Researcher: How does a nanobody grip a surface where greasy side chains sit among charged ones, across helices and loops? The target is a Fido domain-containing protein from Actinomycetes.

Target sequence: MIWTPEIIDIFRTYAAIYPEHPEVRDTGLLQSSVDRPRTTLFGTEQYPSIHDKAASILDSFCRNYSLVDGNKRCAWIAVELIYFRNLGAIWVAGDVAAYDLVIRASDSHLDVSDIAHDLRAGFSQTQS

Starting nanobody: QVQLVESGGGLVQAGGSLRLSCAASGYTSGIFVMGWYRQAPGKERELVAGILVASGYTYYADSVKGRFTISRDNAKNTVYLQMNSLKPEDTAVYYCAANLRGYGGYRYWGQGTQVTVSS

Structure prediction before any mutation:
Amino acid sequence: MIWTPEIIDIFRTYAAIYPEHPEVRDTGLLQSSVDRPRTTLFGTEQYPSIHDKAASILDSFCRNYSLVDGNKRCAWIAVELIYFRNLGAIWVAGDVAAYDLVIRASDSHLDVSDIAHDLRAGFSQTQS
Amino acid sequence: QVQLVESGGGLVQAGGSLRLSCAASGYTSGIFVMGWYRQAPGKERELVAGILVASGYTYYADSVKGRFTISRDNAKNTVYLQMNSLKPEDTAVYYCAANLRGYGGYRYWGQGTQVTVSS
Repeated sequence: MIWTPEIIDIFRTYAAIYPEHPEVRDTGLLQSSVDRPRTTLFGTEQYPSIHDKAASILDSFCRNYSLVDGNKRCAWIAVELIYFRNLGAIWVAGDVAAYDLVIRASDSHLDVSDIAHDLRAGFSQTQS
Repeated sequence: QVQLVESGGGLVQAGGSLRLSCAASGYTSGIFVMGWYRQAPGKERELVAGILVASGYTYYADSVKGRFTISRDNAKNTVYLQMNSLKPEDTAVYYCAANLRGYGGYRYWGQGTQVTVSS
């Protein structure tokens, strides 16, 4: 069973990192973004791998604008939580690569499979 | 810059317990994750356990699940590894590690502490 975060997991992490609190613009879109990794059609998971699940939540947060501010920050927090909680993995590709990926996802330059590929390449349990 | 100082290693009989500590100093406000790695002679360094600073979520390697517990003292930027039911295969140098948020790929390491489990 692959663990994925709830809203509270993301917001608790956000509050520990940043001085401001996320302001919710649309509760329905926020819940939809958080739920996306668990999407099934006719009993089949649409995002079966850890990489697919992380990519799906990143895509939804970046596109749904469920918060007044902090959508990209929450997107990245969600991704980090998924990789750490399931694999003990952290991002090792550097800040520039992480920022670039989030911006490209937000600008609709990547689909979910492209995002998943880039996430897989940048997360690792070990460095070097 | 972050400095990590491990303590608590030693010699212990199989089935015994040890508690490792890792104190972080310096720019500790930026630490995103802390964890314990170990390296046995002739083997690659492997992740044992980790903890996310902000959330408190933990991860354990399968080989230590149910026997080892990682915890953190929020007030002191200190992480602990409680090691119970120790086995000879747990013998290794144990390293504390920390990564700063906002700079992926960087990892700060302690000097390591030897854990030896005799049969």

Modeller: It has to cover nonpolar patches while giving buried polar groups partners. All structures and binding effects here are computed, not measured. Numbering is sequential along each chain, not an antibody scheme.

Researcher: What does Tyr59→Lys + Gly104→Asn do to the nanobody?

Modeller: It brings a large predicted loss. Tyr59 in CDR2 lies against target Phe84, Asn86, Leu87 and Gly88 and hydrogen-bonds to Gln125, while Gly104 in CDR3 only grazes the target. The candidate has no reliable placement, so neither mutation can be singled out.

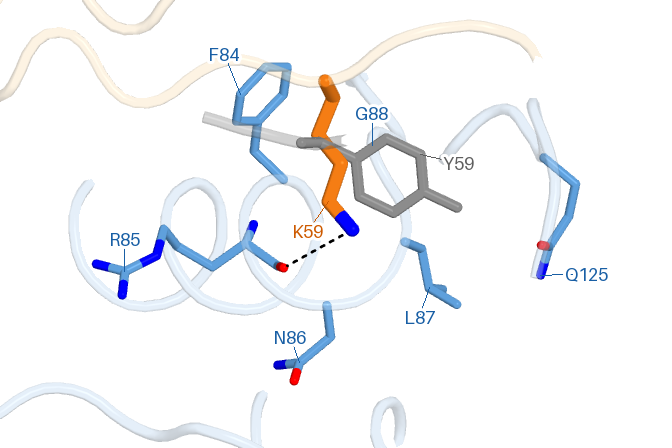
Tyr59→Lys near target Phe84, Leu87 and Gln125, with the old side chain gray, the new one orange and target residues blue. Only one of the repeated predictions is pictured each time, with dashes for its possible hydrogen bonds; the text follows the consensus of the predictions, so the two can differ.

Researcher: And Tyr106→Ile in CDR3?

Modeller: It scores level with the starting design, which stays. Tyr106 only brushes target Gln127 and isoleucine makes no lasting contact, so the ring seems dispensable here.

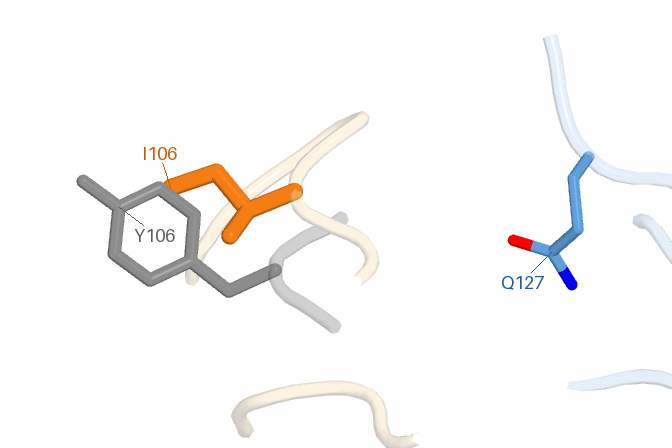
Tyr106→Ile beside target Gln127.

Researcher: What about Asn99→Arg + Tyr106→Ala?

Modeller: This candidate is expected to be a much weaker binder. Asn99 in CDR3 rests against target Ile90, where a long, charged arginine may not fit. With two changes and no dependable pose, that remains a guess.

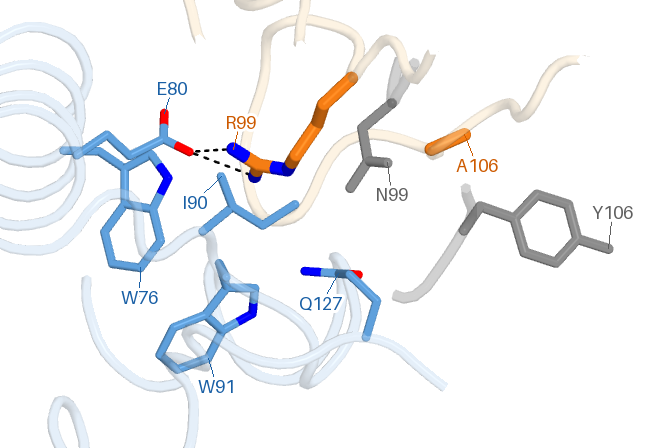
Asn99→Arg + Tyr106→Ala with target Glu80, Ile90 and Gln127.

Researcher: How does Tyr59→His fare?

Modeller: It scores far below the starting design. Histidine still meets target Phe84 and hydrogen-bonds to the backbone of Leu87 and Gly88, but the pose shifts. Binder positions 59 and 37 lose their bonds to target Gln125, and binder Tyr57 loses its bond to Asp9. Tyrosine's larger ring and longer reach probably help seat the nanobody.

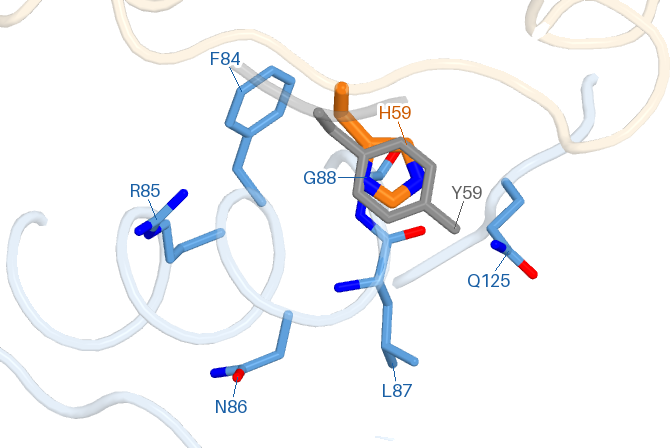
Tyr59→His with target Phe84, Leu87, Gly88 and Gln125.

Researcher: What happens with Arg107→Asn?

Modeller: There is a predicted gain, making this the best design so far. Arg107 in CDR3 leans on target Gln127, whereas asparagine has no persistent contact, and binder Tyr103 loses a backbone bond to target Asp95. The contacts don't explain the improvement.

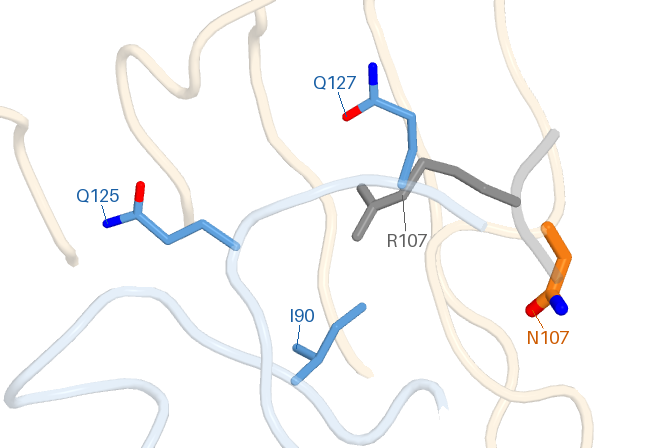
Arg107→Asn near target Ile90, Gln125 and Gln127.

Researcher: And Tyr57→Ser + Thr58→Ser in CDR2?

Modeller: The pair scores below the best design so far. Tyr57 covers target Trp3, Asp9 and Arg85 and hydrogen-bonds to Asp9, while serine offers just a bond to Arg85. Position 58 is marginal either way, so lost coverage at 57 is a plausible cause, though not an isolated one.

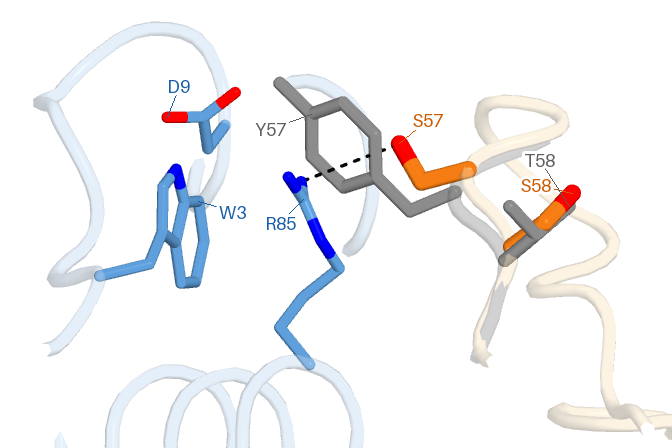
Tyr57→Ser + Thr58→Ser with target Trp3, Asp9 and Arg85.

Researcher: What comes of Gly50→Asp + Gly102→Pro?

Modeller: A large predicted loss, with no trustworthy pose. Gly50 in CDR2 skims target Phe84, and Gly102 in CDR3 skims Asp95. Aspartate could bury a charge beside an aromatic ring, and proline could restrict the loop. Either might be responsible.

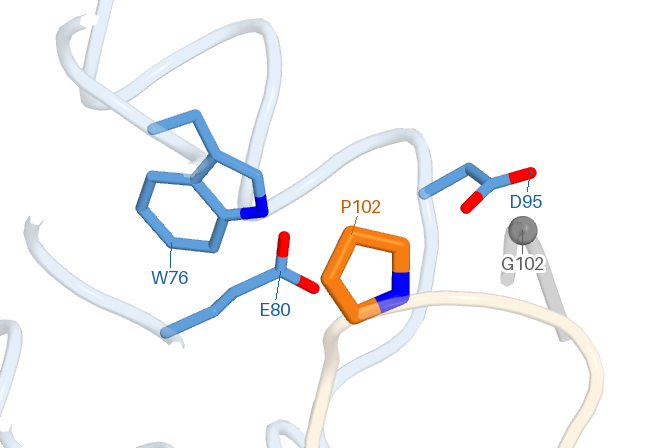
Gly102→Pro, laid onto the earlier design's pose, with target Trp76, Glu80 and Asp95.

Researcher: How about Tyr57→Asp + Gly102→Ser?

Modeller: Expect a far weaker binder. Asp57 forms a salt bridge with target Arg85 but gives up Trp3 and Asp9, and Ser102 finds no regular partner. Binder Tyr37, Leu47 and Tyr59 also lose contacts with target Gln125. The new charge pair apparently cannot offset all this.

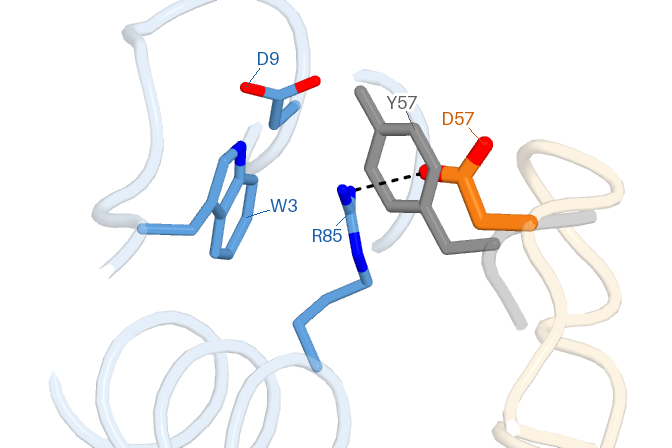
Tyr57→Asp with target Trp3, Asp9 and Arg85.

Researcher: What does Tyr106→Gln do?

Modeller: It scores well below the best design so far. In that design Tyr106 lies against target Ile90, and glutamine keeps no firm contact. Losing nonpolar cover may matter, but isoleucine made no contact in the starting design and cost nothing, so the explanation is incomplete.

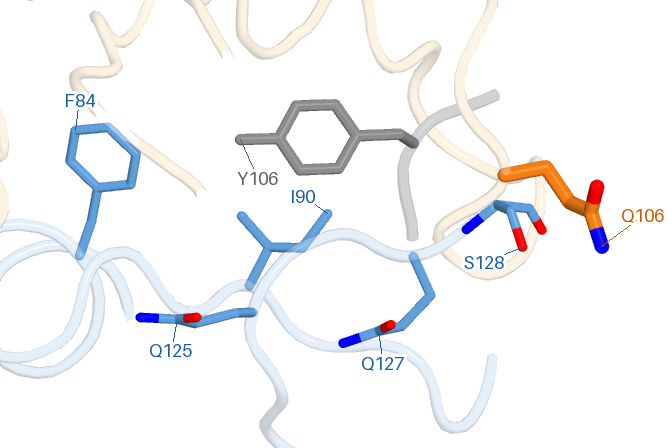
Tyr106→Gln near target Phe84, Ile90 and Gln127.

Researcher: And Tyr57→Met + Tyr103→Arg?

Modeller: This is expected to be a stronger binder, and both mutations carry forward. Methionine gives up the bond to target Asp9 but keeps Trp3 and Arg85 and reaches Leu81 and Phe84. A flexible nonpolar chain plausibly suits that patch. Position 103 in CDR3 only grazes target Asp95 before and after, and binder Arg101 gains a bond to target Tyr18. The credit can't be divided.

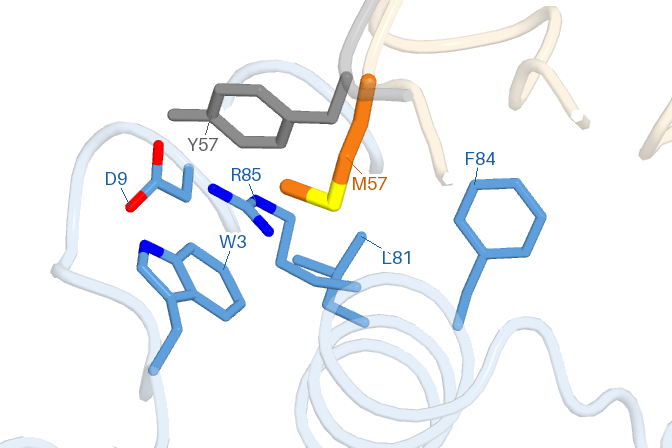
Tyr57→Met with target Trp3, Leu81, Phe84 and Arg85.

Researcher: What about Ile51→Phe + Tyr59→Arg?

Modeller: The predicted loss is large. Position 51 in CDR2 hardly meets target Phe84 in either form. Arg59 spans target Phe84 through Gly88 and bonds to the Asn86 backbone, but lacks tyrosine's bond to Gln125. It may be a poor substitute for the ring, although Phe51 could also disturb the nanobody's own packing.

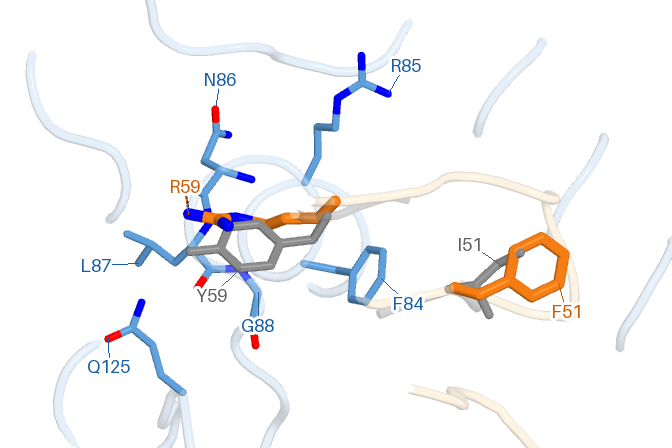
Ile51→Phe + Tyr59→Arg with target Phe84 through Gly88 and Gln125.

Researcher: How does Leu52→Val compare?

Modeller: No real change is predicted, so leucine stays. Both residues meet target Phe84 from CDR2, although binder Met57 loses its contact with that ring. A smaller nonpolar side chain seems sufficient.

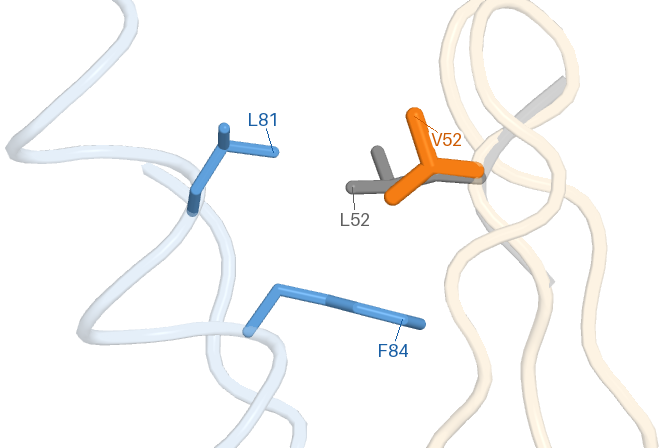
Leu52→Val beside target Leu81 and Phe84.

Researcher: And Phe32→Gln + Gly50→Met?

Modeller: It scores below the best design so far. In CDR1, Gln32 replaces phenylalanine's packing against target Glu80 with a hydrogen bond. Met50 reaches target Phe84 and Gly88, but binder Leu47 loses Gly88 and Tyr59 loses Asn86. Methionine may be displacing its neighbours, though the two effects aren't separated.

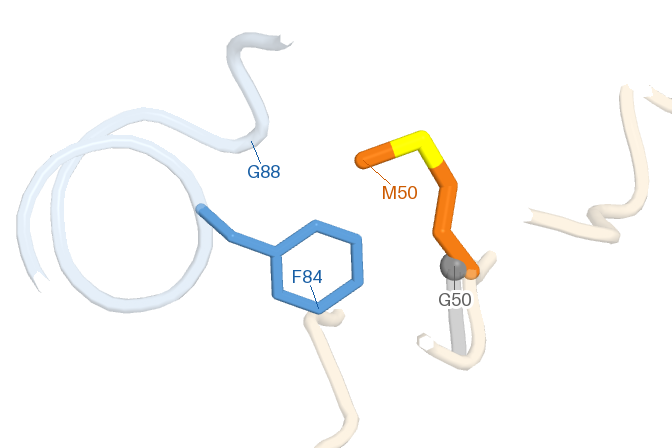
Gly50→Met with target Phe84 and Gly88.

Researcher: What follows from Arg101→Val?

Modeller: The candidate is expected to bind much more weakly. Arg101 in CDR3 touches target Ile17, hydrogen-bonds to Tyr18 and forms a salt bridge with Glu80. Short, uncharged valine keeps none of these, and a new bridge from binder Arg103 to target Asp95 doesn't make up for it. This spot seems to need reach and positive charge.

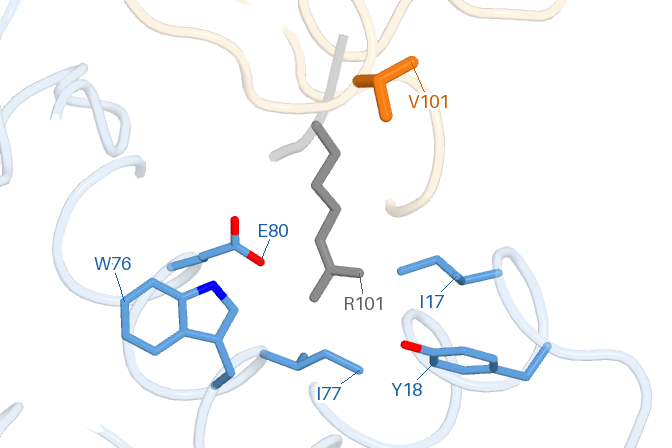
Arg101→Val with target Ile17, Tyr18 and Glu80.

Researcher: What about Ser55→Gly + Tyr106→Gln?

Modeller: Together they give a predicted gain and become the best design so far. Ser55 in CDR2 brushes target Thr13, and glycine lightly meets Arg12, Thr13 and Ala16. Gln106 again has no lasting contact, where tyrosine grazed target Gln127. Binder Phe32 moves from target Glu80 to Ile90, and Tyr37 swaps its bond to Gln125 for bonds to Thr126. Glycine may let the loop settle differently, but positions 57 and 103 have also changed since Gln106 scored poorly alone, so the cause is unresolved.

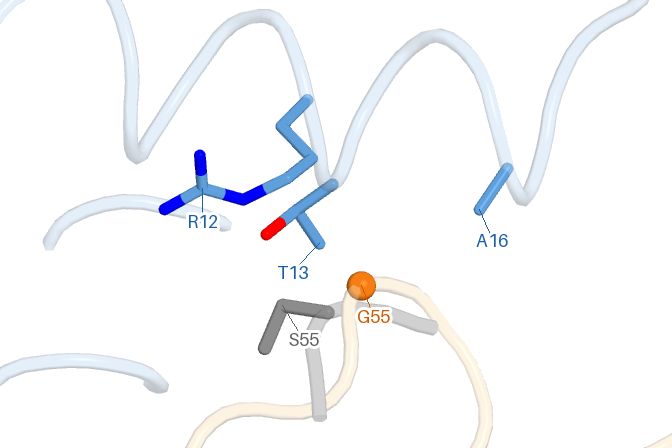
Ser55→Gly near target Arg12, Thr13 and Ala16.

Researcher: And Leu52→Arg + Tyr59→Arg?

Modeller: That scores far below the best design so far. Arg52 retains target Phe84, reaches Leu81 and forms a salt bridge with Glu80, while Arg59 trades Asn86 for Arg85. However, binder Leu47 loses target Gly88 and Gln125, and Tyr37 loses its bond to the Thr126 backbone. Two charges around a nonpolar patch may unsettle the neighbouring framework contacts.

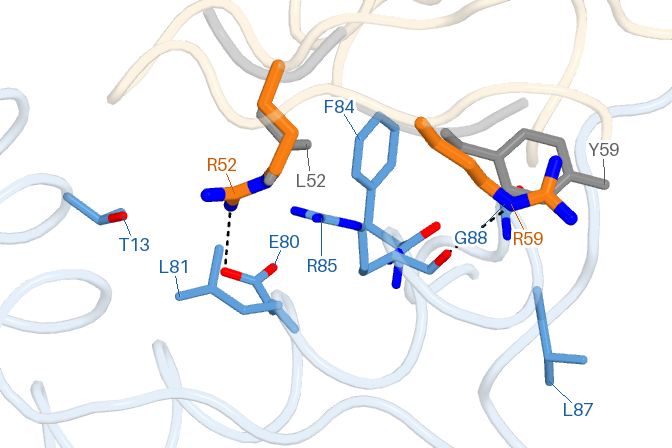
Leu52→Arg + Tyr59→Arg with target Glu80, Phe84, Arg85 and Gly88.

Researcher: Which design comes out best overall?

Modeller: The one carrying Ser55→Gly + Tyr57→Met + Tyr103→Arg + Tyr106→Gln + Arg107→Asn. It is expected to be a much stronger binder than the start, and its interface is modelled with confidence.

Final sequence: QVQLVESGGGLVQAGGSLRLSCAASGYTSGIFVMGWYRQAPGKERELVAGILVAGGMTYYADSVKGRFTISRDNAKNTVYLQMNSLKPEDTAVYYCAANLRGRGGQNYWGQGTQVTVSS

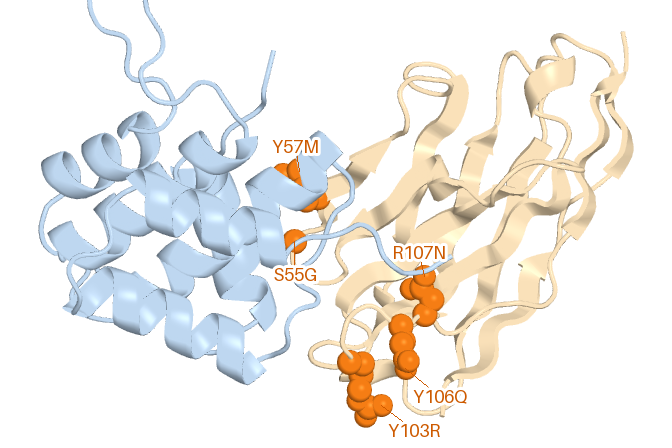
The whole final complex, with the target pale blue, the binder pale orange and side chains that differ from the start as orange spheres.

Researcher: So what does this target want from a binder?

Modeller: The predictions favor nonpolar cover for target Phe84 and Ile90, supplied by binder Phe32, Val33 and leucine or valine at 52. They favor tyrosine at 59 along target Phe84 to Gly88, a sizeable side chain such as methionine at 57 against Trp3, Leu81 and Arg85, and arginine at 101 paired with Glu80. Along the target's tail, binder Tyr37 and Asn107 hydrogen-bond to Thr126, Gly105 pairs backbones with Gln127, and Leu47 and Trp109 add packing.

The predictions argue against replacing Tyr59 or Arg101. Short polar residues at 57 and substitutions at Gly50 or Gly102 also fare poorly, though only in paired mutations. A new salt bridge alone is no reason to expect a gain, and the effect of changing position 106 depends on the rest of the design.